# Mutations in a nanobody designed against ribonuclease P protein

The target is the protein component of ribonuclease P from Eubacteriales.

Target sequence: MAKTFSLKKANRLRKNRDFQIVYHRGRSQGSPLMALIARKSRYGYRVGFTCGKKVGNSVTRNRARRLMKENFRLMQGRIVGNWDMVFVGRAPIRDADFKAVGQSMEKLLLKAGIFK

Starting nanobody, numbered sequentially rather than by an antibody scheme: QVQLQESGGGLVQAGGSLRLSCVASGRTLSDFNMVWFRQAPGKERKFVAAIFLSDTVYAESVKGRFTISRDNAKNTVHLQMNSLKPEDTAVYYCHSDLFGDDDEYWGKGTQVTVSS

Backbone model:
């Protein structure tokens, strides 16, 4: 637990163009609270967080993005390989707790071959 | 197109058990995300448990006490609720969505009341 878990700017997808490339060229995996779209990259990993329209208003969507970001931040040390990733919150994430979001995220990363 | 109907609610003493069912009609739900929510009087709706294919996710407050399962032959999802507490008192709603689709479906709810 002494290891830093900060999610650095270099590991974030920030521009809409980068999200669109992942959407169009990535492979999708689904889980109860979110989906993951991922593609191989050349250098390290980058991650983005977004929500489907059914998640709710801006406050609700920001909470969902924060829950996904905070869970990913704690898990990022388990990533194997170089990946661009987008997590998309599904409607049920609106009312989910921190650990439930983490369960869903971990399963996705395992299914996608990004963990182990 | 999809209709959901919950059943199995009722009044039970603390420490008791109930089994909720959600029967779907209109479409086979084998690849739908199936979700239980609950809402106590005057409170916001809260996530309880979800199942997508073989993956399950639970709210922290119910983990270890509740089990979600799916019976695809009967197009039914169950919520086995053990070790019930007064704080579990709520209307329980069945919800479904299809991965990658904007449509979602809700049941009308079933009342669970846990007396001390």
């Amino acid at each position: 637990m002494a290891k830093t878990f900060s999610l650095k700017k270099a590991n974030r997808l920030r521009k809409n163009r980068d999200f669109q490339i992942v959407y169009h060229r990535g492979r999708s995996q689904g889980s109860p609270l979110m989906a993951l779209i991922a593609r191989k990259s050349r250098y390290g990993y980058r991650v983005g967080f977004t929500c489907g329209k059914k998640v709710g208003n801006s406050v609700t969507r920001n909470r969902a993005r924060r829950l996904m970001k905070e869970n990913f931040r704690l898990m990022q040390g388990r990533i194997v390989g170089n990946w661009d990733m987008v997590f998309v919150g599904r409607a049920p994430i609106r009312d989910a707790d921190f650990k439930a979001v983490g369960q869903s995220m971990e399963k996705l990363l395992l299914k996608a071959g990004i963990f182990k | 197109q999809v209709q959901l109907q919950e059943s199995g609610g009722g009044l039970v003493q603390a420490g008791g058990s109930l089994r909720l069912s959600c029967v779907a009609s209109g479409r086979t739900l084998s690849d739908f995300n199936m979700v239980w929510f609950r809402q106590a009087p005057g409170k916001e709706r809260k996530f309880v448990a979800a199942i997508f294919l073989s993956d399950t996710v639970y709210a922290e407050s119910v983990k270890g006490r509740f089990t979600i399962s799916r019976d695809n032959a009967k197009n039914t999802v169950h919520l086995q609720m053990n070790s019930l507490k007064p704080e579990d008192t709520a209307v329980y709603y069945c919800h479904s969505d299809l991965f990658g689709d904007d449509d979602e479906y809700w049941g009308k709810g079933t009342q669970v009341t846990v007396s001390s």

All structures and effects described here are computed predictions, not measurements, and real binding may differ.

## I51L

Binder Ile51, in CDR2, only grazes target Pro32. With leucine in its place, predicted binding is reduced, and the starting design remains the current lead. The model cannot place the mutant reliably on the target. So marginal a contact hardly explains the loss, although the β-branched isoleucine may help to position its CDR2 neighbors.

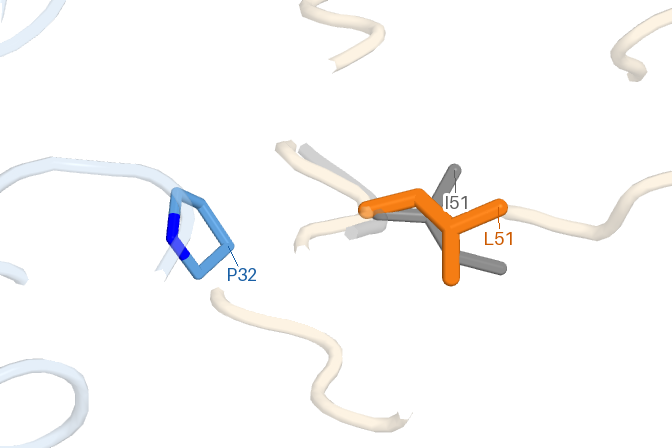
I51L overlaid on the earlier design's pose near target Pro32, with the old side chain in gray, the new one in orange and the target in blue. In every panel, a dashed line is a polar contact in that particular model; some don't hold up in repeat predictions, and the text doesn't count them.

## V35P/F99W

Val35 in CDR1 rests against target Pro92, while Phe99 in CDR3 lies on target Gly30, Ala35 and Arg90. The double mutant is less likely to bind, by the model, and has no dependable binding geometry. Proline may disturb the strand at position 35, or tryptophan may be too bulky at 99.

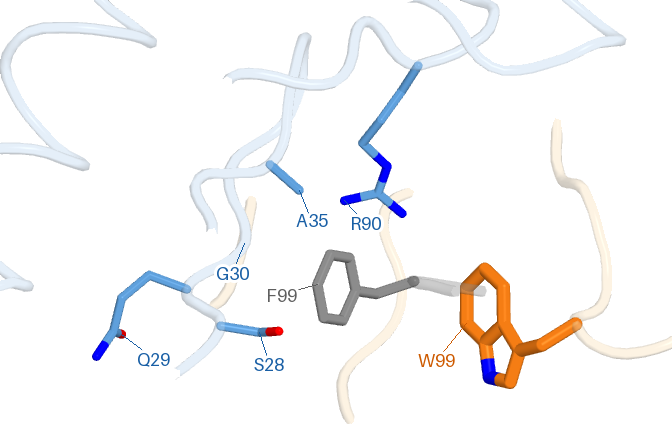
F99W overlaid on the earlier pose, with target Ser28, Gln29, Gly30, Ala35 and Arg90.

## D102E

Asp102 in CDR3 makes only glancing contact with target Lys54. Lengthening it to glutamate gives a predicted gain, and the mutant becomes the current lead. Glu102 touches Lys54 just as lightly, so the contacts do not account for the gain. A longer acidic side chain may respond better to the nearby positive charge.

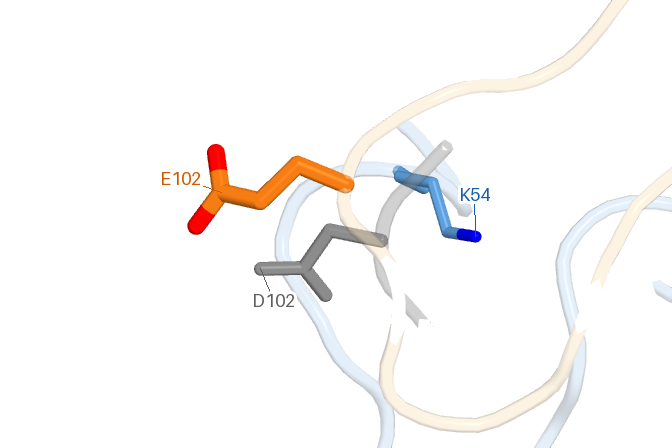
D102E beside target Lys54.

## F52E/F99L

Two aromatic residues are replaced: Phe52 in CDR2, which covers target Gly30, Ser31 and Pro32, and Phe99, which in the current lead meets target Ala35, Val88 and Arg90. Predicted binding is improved, and both mutations are carried forward.

Glu52 stays against Pro32, hydrogen-bonds to the Ser31 backbone and forms a salt bridge with Arg90. Leu99 retains the contacts with Ala35 and Arg90. Giving this arginine another acidic partner while keeping a nonpolar group beside it is a plausible benefit, but neither mutation can be credited alone.

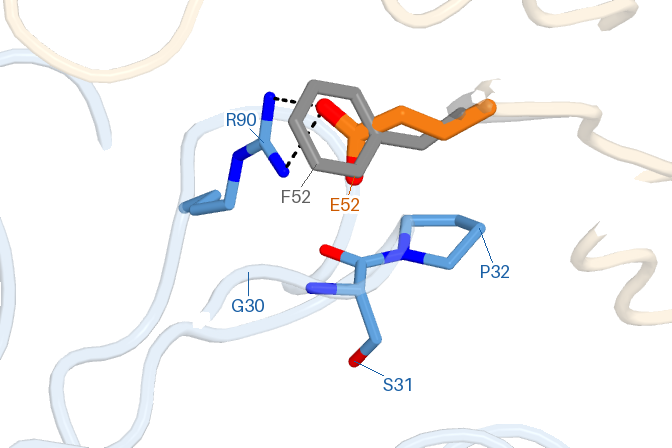
F52E with target Gly30, Ser31, Pro32 and Arg90.

## D97E

Binder Asp97, in CDR3, forms a salt bridge with target Arg90. Extending it by one methylene group brings a large predicted loss, and the lead keeps aspartate. Glu97 gives up the salt bridge and hydrogen-bonds to the backbone of target Ala91. Elsewhere, binder Val57 gains contact with target Leu33 and loses it with Lys107. In this sequence background, the longer side chain seems to carry its charge away from the arginine.

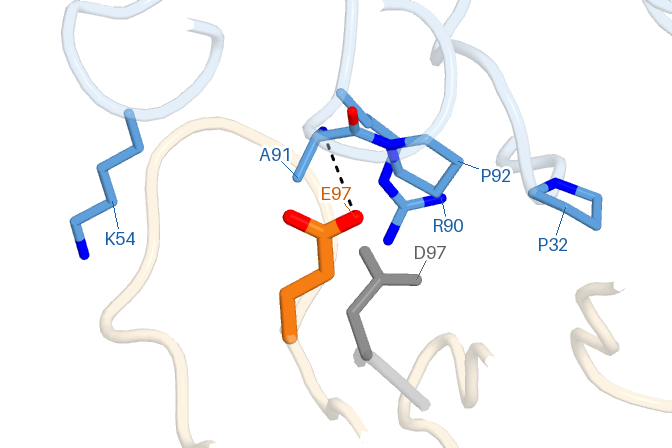
D97E with target Pro32, Lys54, Arg90, Ala91 and Pro92.

## N33Q/Y58H

Asn33 in CDR1 hydrogen-bonds to the backbone of target Pro32 and sits against both Pro32 and Arg90. Tyr58 in CDR2 uses its own backbone to bond to target Gln103. Together the mutations are computed to be strongly unfavorable, and no reliable complex emerges. Histidine could in principle keep a backbone bond, which casts suspicion on the extra length of glutamine, although the two effects are not separated.

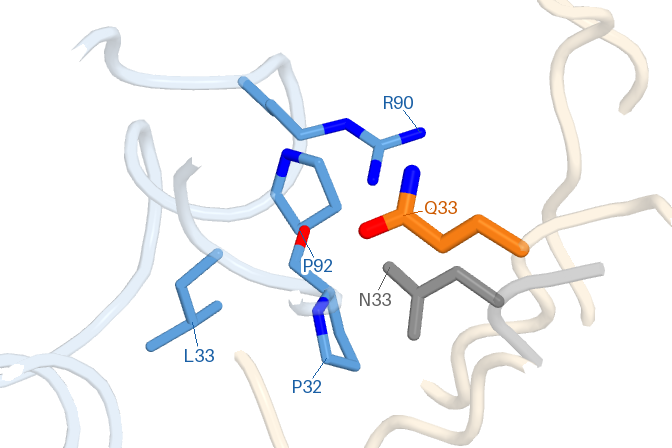
N33Q with target Pro32, Leu33, Arg90 and Pro92.

## D55N

Asp55 in CDR2 contacts target Pro32 and Lys107 and makes a salt bridge with Lys111. Changing the acid to its amide sharply reduces predicted binding, leaving the nanobody's placement uncertain. Because asparagine has nearly the same size and shape, the likely cause is the missing negative charge beside two lysines of a target helix.

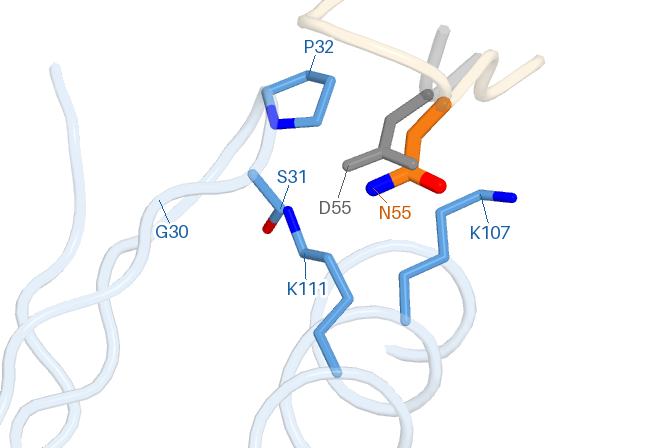
D55N overlaid on the earlier pose, with target Gly30, Ser31, Pro32, Lys107 and Lys111.

## L98H

Leu98 in CDR3 brushes target Lys54 and Arg90. With histidine here, predicted binding is essentially unchanged, and the mutation is not adopted. His98 keeps a faint contact with Arg90, while binder Phe47 and Val57 pick up packing against target Asp95 and Leu33, respectively. The side chain at 98 probably contributes too little to the interface for this exchange to matter.

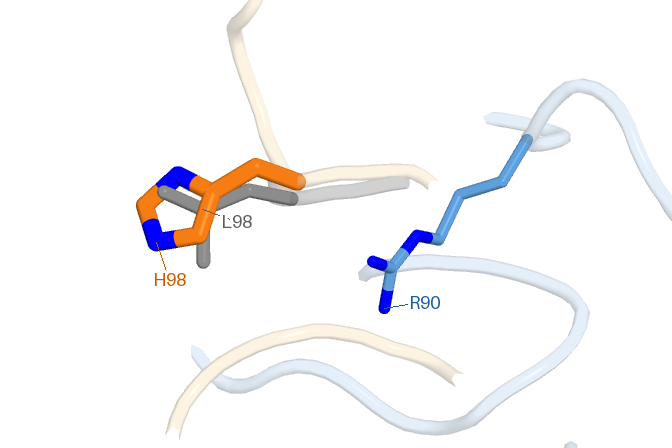
L98H beside target Arg90.

## D31G/L99F

Asp31 in CDR1 has no persistent contact with the target, whereas binder Leu99 lies against target Ala35 and Arg90. The model finds this mutant much less likely to bind. Gly31 also stays clear of the target, the restored Phe99 adds target Val88 to its contacts, and binder Val57 loses touch with target Lys107. The larger ring may shift the binder unfavorably, or glycine may loosen CDR1.

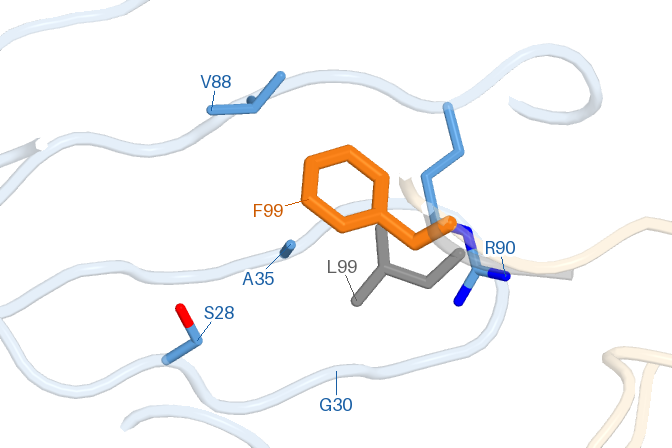
L99F with target Ser28, Gly30, Ala35, Val88 and Arg90.

## A59P

Ala59 in CDR2 lightly touches target Asp97 and Ala100. A large predicted loss follows its replacement by proline, and the model settles on no clear binding mode. The flanking binder residues, Tyr58 and Glu60, both form backbone hydrogen bonds to the target in the starting design. Proline restricts backbone angles and lacks an amide hydrogen, so it may distort this segment.

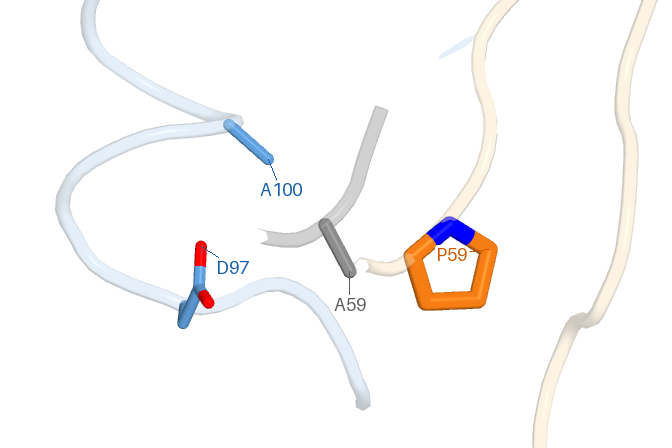
A59P with target Asp97 and Ala100.

## D101E

Asp101 in CDR3 hydrogen-bonds through its backbone to target Lys54. Glutamate is computed to be favorable and joins the current lead. In this mutant's structure, Glu101 only skims Lys54, so the gain has no evident explanation in the contacts. The charge is preserved, and a change in the loop's preferred shape is one possibility.

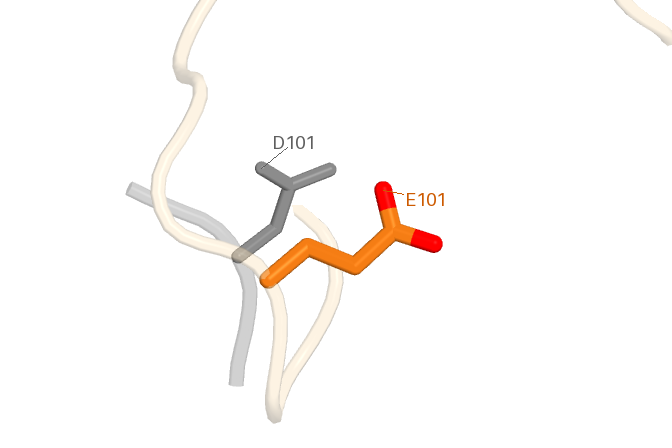
D101E, with no target residue close enough to be drawn.

## D55Q/V57P

Binder Asp55 leans on target Lys107 and pairs with Lys111. Nearby in CDR2, Val57 nestles between target Pro32 and the helix bearing Ala100, Gln103, Ser104 and Lys107. Predicted binding is greatly reduced when both are mutated, and the complex is poorly defined. Glutamine removes the charge, as asparagine does in D55N, and proline may also deform the backbone at a closely packed site.

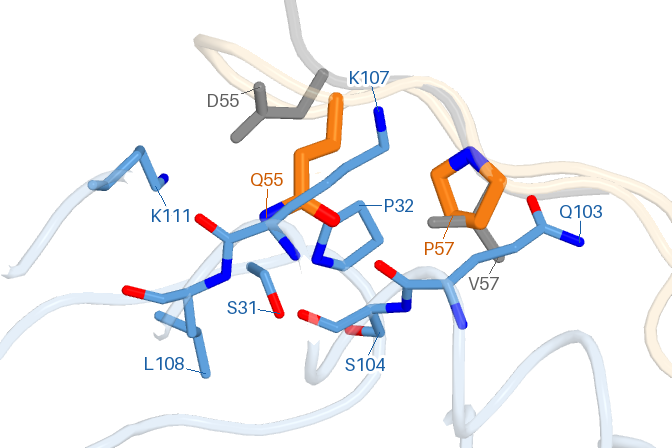
D55Q/V57P overlaid on the earlier pose, with target Ser31, Pro32, Gln103, Ser104, Lys107, Leu108 and Lys111.

## L53G/D97E

Leu53 in CDR2 makes no lasting target contact, and binder Asp97 is paired with target Arg90. The combination yields a predicted gain and becomes the current lead.

Glu97 now forms salt bridges with both Lys54 and Arg90 of the target and rests against Pro92. Gly53 remains out of contact, and binder Glu102 loses a backbone hydrogen bond to Lys54. D97E alone is strongly unfavorable in the model, but that earlier mutant lacks both Gly53 and Glu101. Either or both may let the loops adjust so that the longer acid reaches the two basic residues.

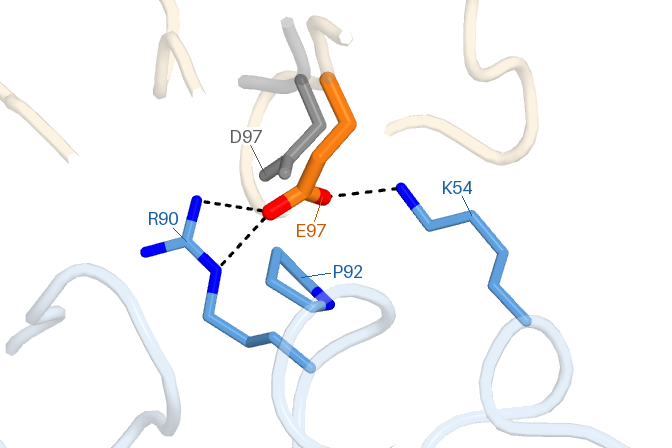
D97E with target Lys54, Arg90 and Pro92.

## E52L/E102Q

This mutant neutralizes two binder acids: Glu52, a salt-bridge partner of target Arg90, and Glu102, at the fringe of target Lys54. By the model, it is far less likely to bind, and its orientation on the target is unresolved. Loss of the Arg90 salt bridge is the more obvious explanation, though the charge at 102 may also matter.

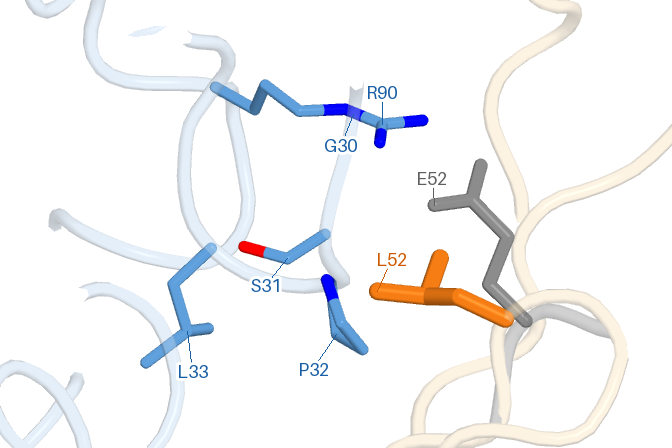
E52L overlaid on the earlier pose, with target Gly30, Ser31, Pro32, Leu33 and Arg90.

## V57W

In the current lead, Val57 is surrounded by target Pro32, Leu33, Ala100, Gln103, Ser104 and Lys107. Tryptophan here causes a large predicted loss, with no trustworthy arrangement of the two proteins. The space between the target's loop and helix accommodates valine but is probably too tight for an indole ring.

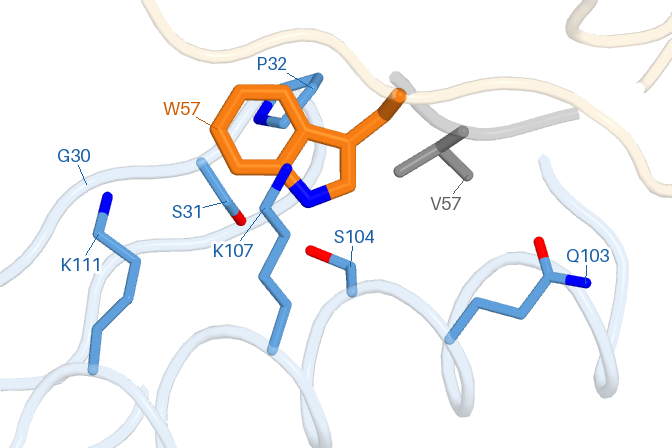
V57W with target Gly30, Ser31, Pro32, Gln103, Ser104, Lys107 and Lys111.

## V57M/E101Y

Binder Val57 fills that same niche, and the backbone of binder Glu101 now hydrogen-bonds to target Lys54. Replacing them with methionine and tyrosine is computed to be highly unfavorable. No new contacts can be assigned with confidence. The long, flexible methionine may fit less well than valine, while tyrosine removes a negative charge near the lysine; either could be responsible.

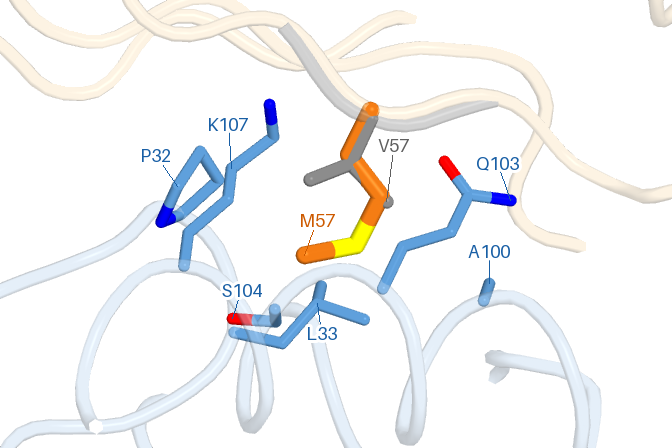
V57M overlaid on the earlier pose, with target Pro32, Leu33, Ala100, Gln103, Ser104 and Lys107.

## N33F

Binder Asn33 lies against target Pro32 and Arg90, hydrogen-bonded to the proline's backbone. Phenylalanine reduces predicted binding severely, and the model finds no convincing way to seat the mutant. The ring cannot supply that hydrogen bond and probably crowds a site suited to a short polar group, consistent with the result for N33Q/Y58H.

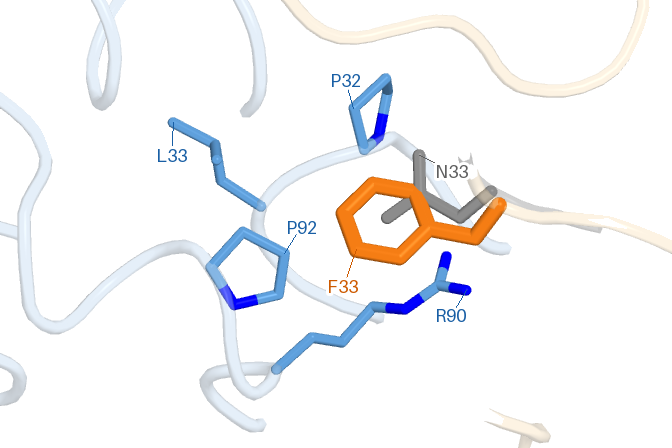
N33F overlaid on the earlier pose, with target Pro32, Leu33, Arg90 and Pro92.

## E52F/D103P

Binder Glu52 pairs with target Arg90, and Asp103 in CDR3 has slight contact with target Lys54. Restoring the original phenylalanine while introducing proline gives a large predicted loss.

Phe52 spreads over target Gly30, Ser31, Pro32 and Arg90, and Pro103 has no stable target contact. Farther away, binder Arg45 loses its packing and salt bridge with target Asp95, and binder Asp55 no longer rests on target Lys107. Aromatic packing may be a poor substitute for the charge pair at 52, and proline may also reshape CDR3.

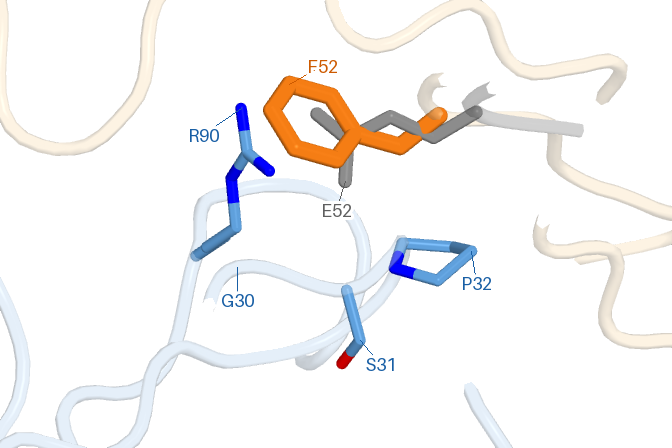
E52F with target Gly30, Ser31, Pro32 and Arg90.

## N33R/V57T

Binder Asn33 bonds to the backbone of target Pro32, and binder Val57 sits between that proline and the helix around target Ser104. Predicted binding is much reduced in the double mutant, which has no well-determined position on the target. Arginine would put a long, positive side chain beside target Arg90, and threonine would bring a hydroxyl into a closely packed site. Their separate contributions are unknown.

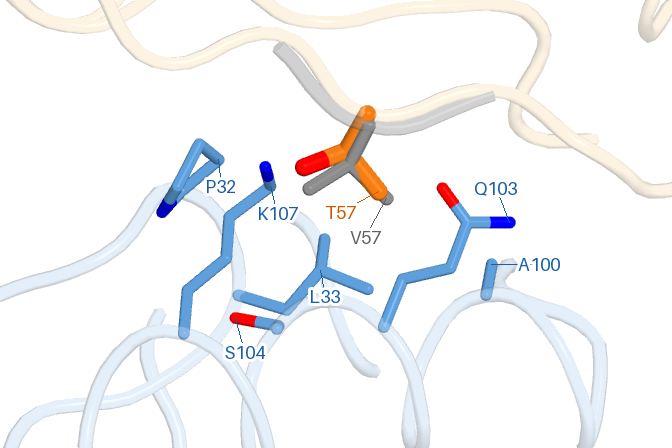
V57T overlaid on the earlier pose, with target Pro32, Leu33, Ala100, Gln103, Ser104 and Lys107.

## F52E/L53G/D97E/F99L/D101E/D102E

The best design overall carries these accumulated mutations. Its predicted binding is greatly improved over that of the starting nanobody, and its interface is modelled with confidence.

Final sequence: QVQLQESGGGLVQAGGSLRLSCVASGRTLSDFNMVWFRQAPGKERKFVAAIEGSDTVYAESVKGRFTISRDNAKNTVHLQMNSLKPEDTAVYYCHSELLGEEDEYWGKGTQVTVSS

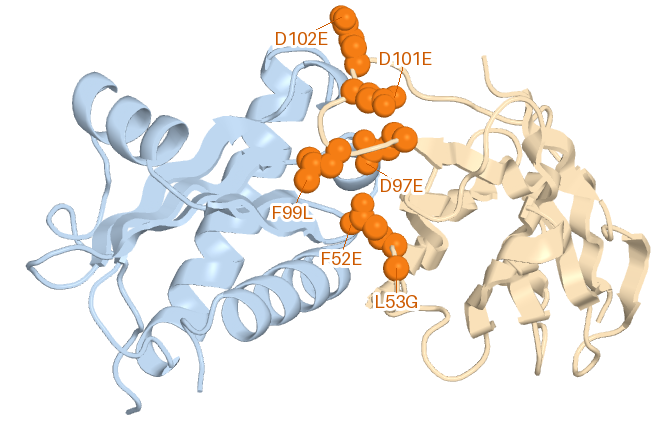
The whole final complex, with the target in pale blue, the binder in pale orange and the side chains that differ from the start as orange spheres.

## What the predictions favor

The predictions favor acidic binder residues facing the target's basic ones: Glu52 and Glu97 at Arg90, Glu97 also at Lys54, and Asp55 at Lys111. The case for charge is clearest at 55, where a single mutation tests it. Glutamate is preferred to aspartate at binder positions 101 and 102, whereas the better length at 97 depends on the surrounding sequence.

Compact side chains appear to suit the closely packed sites. Binder Asn33 offers a short hydrogen-bond donor to target Pro32, and binder Val57 fits between the target's loop and helix. Leucine may serve better than an aromatic ring at 99, though it changes only alongside other mutations. The nanobody framework also carries part of the modelled interface, untested by mutation: Phe37 against target Pro92 and Asp95, Phe47 against target Leu33, Ala96 and Ala100, and Arg45 paired with target Asp95.

The predictions argue against removing the negative charge at 55 or, less certainly, at 52, against enlarging residues 33 and 57, and against placing proline in the contacting segments. Even a conservative exchange at the edge of the interface, such as I51L, can reduce predicted binding.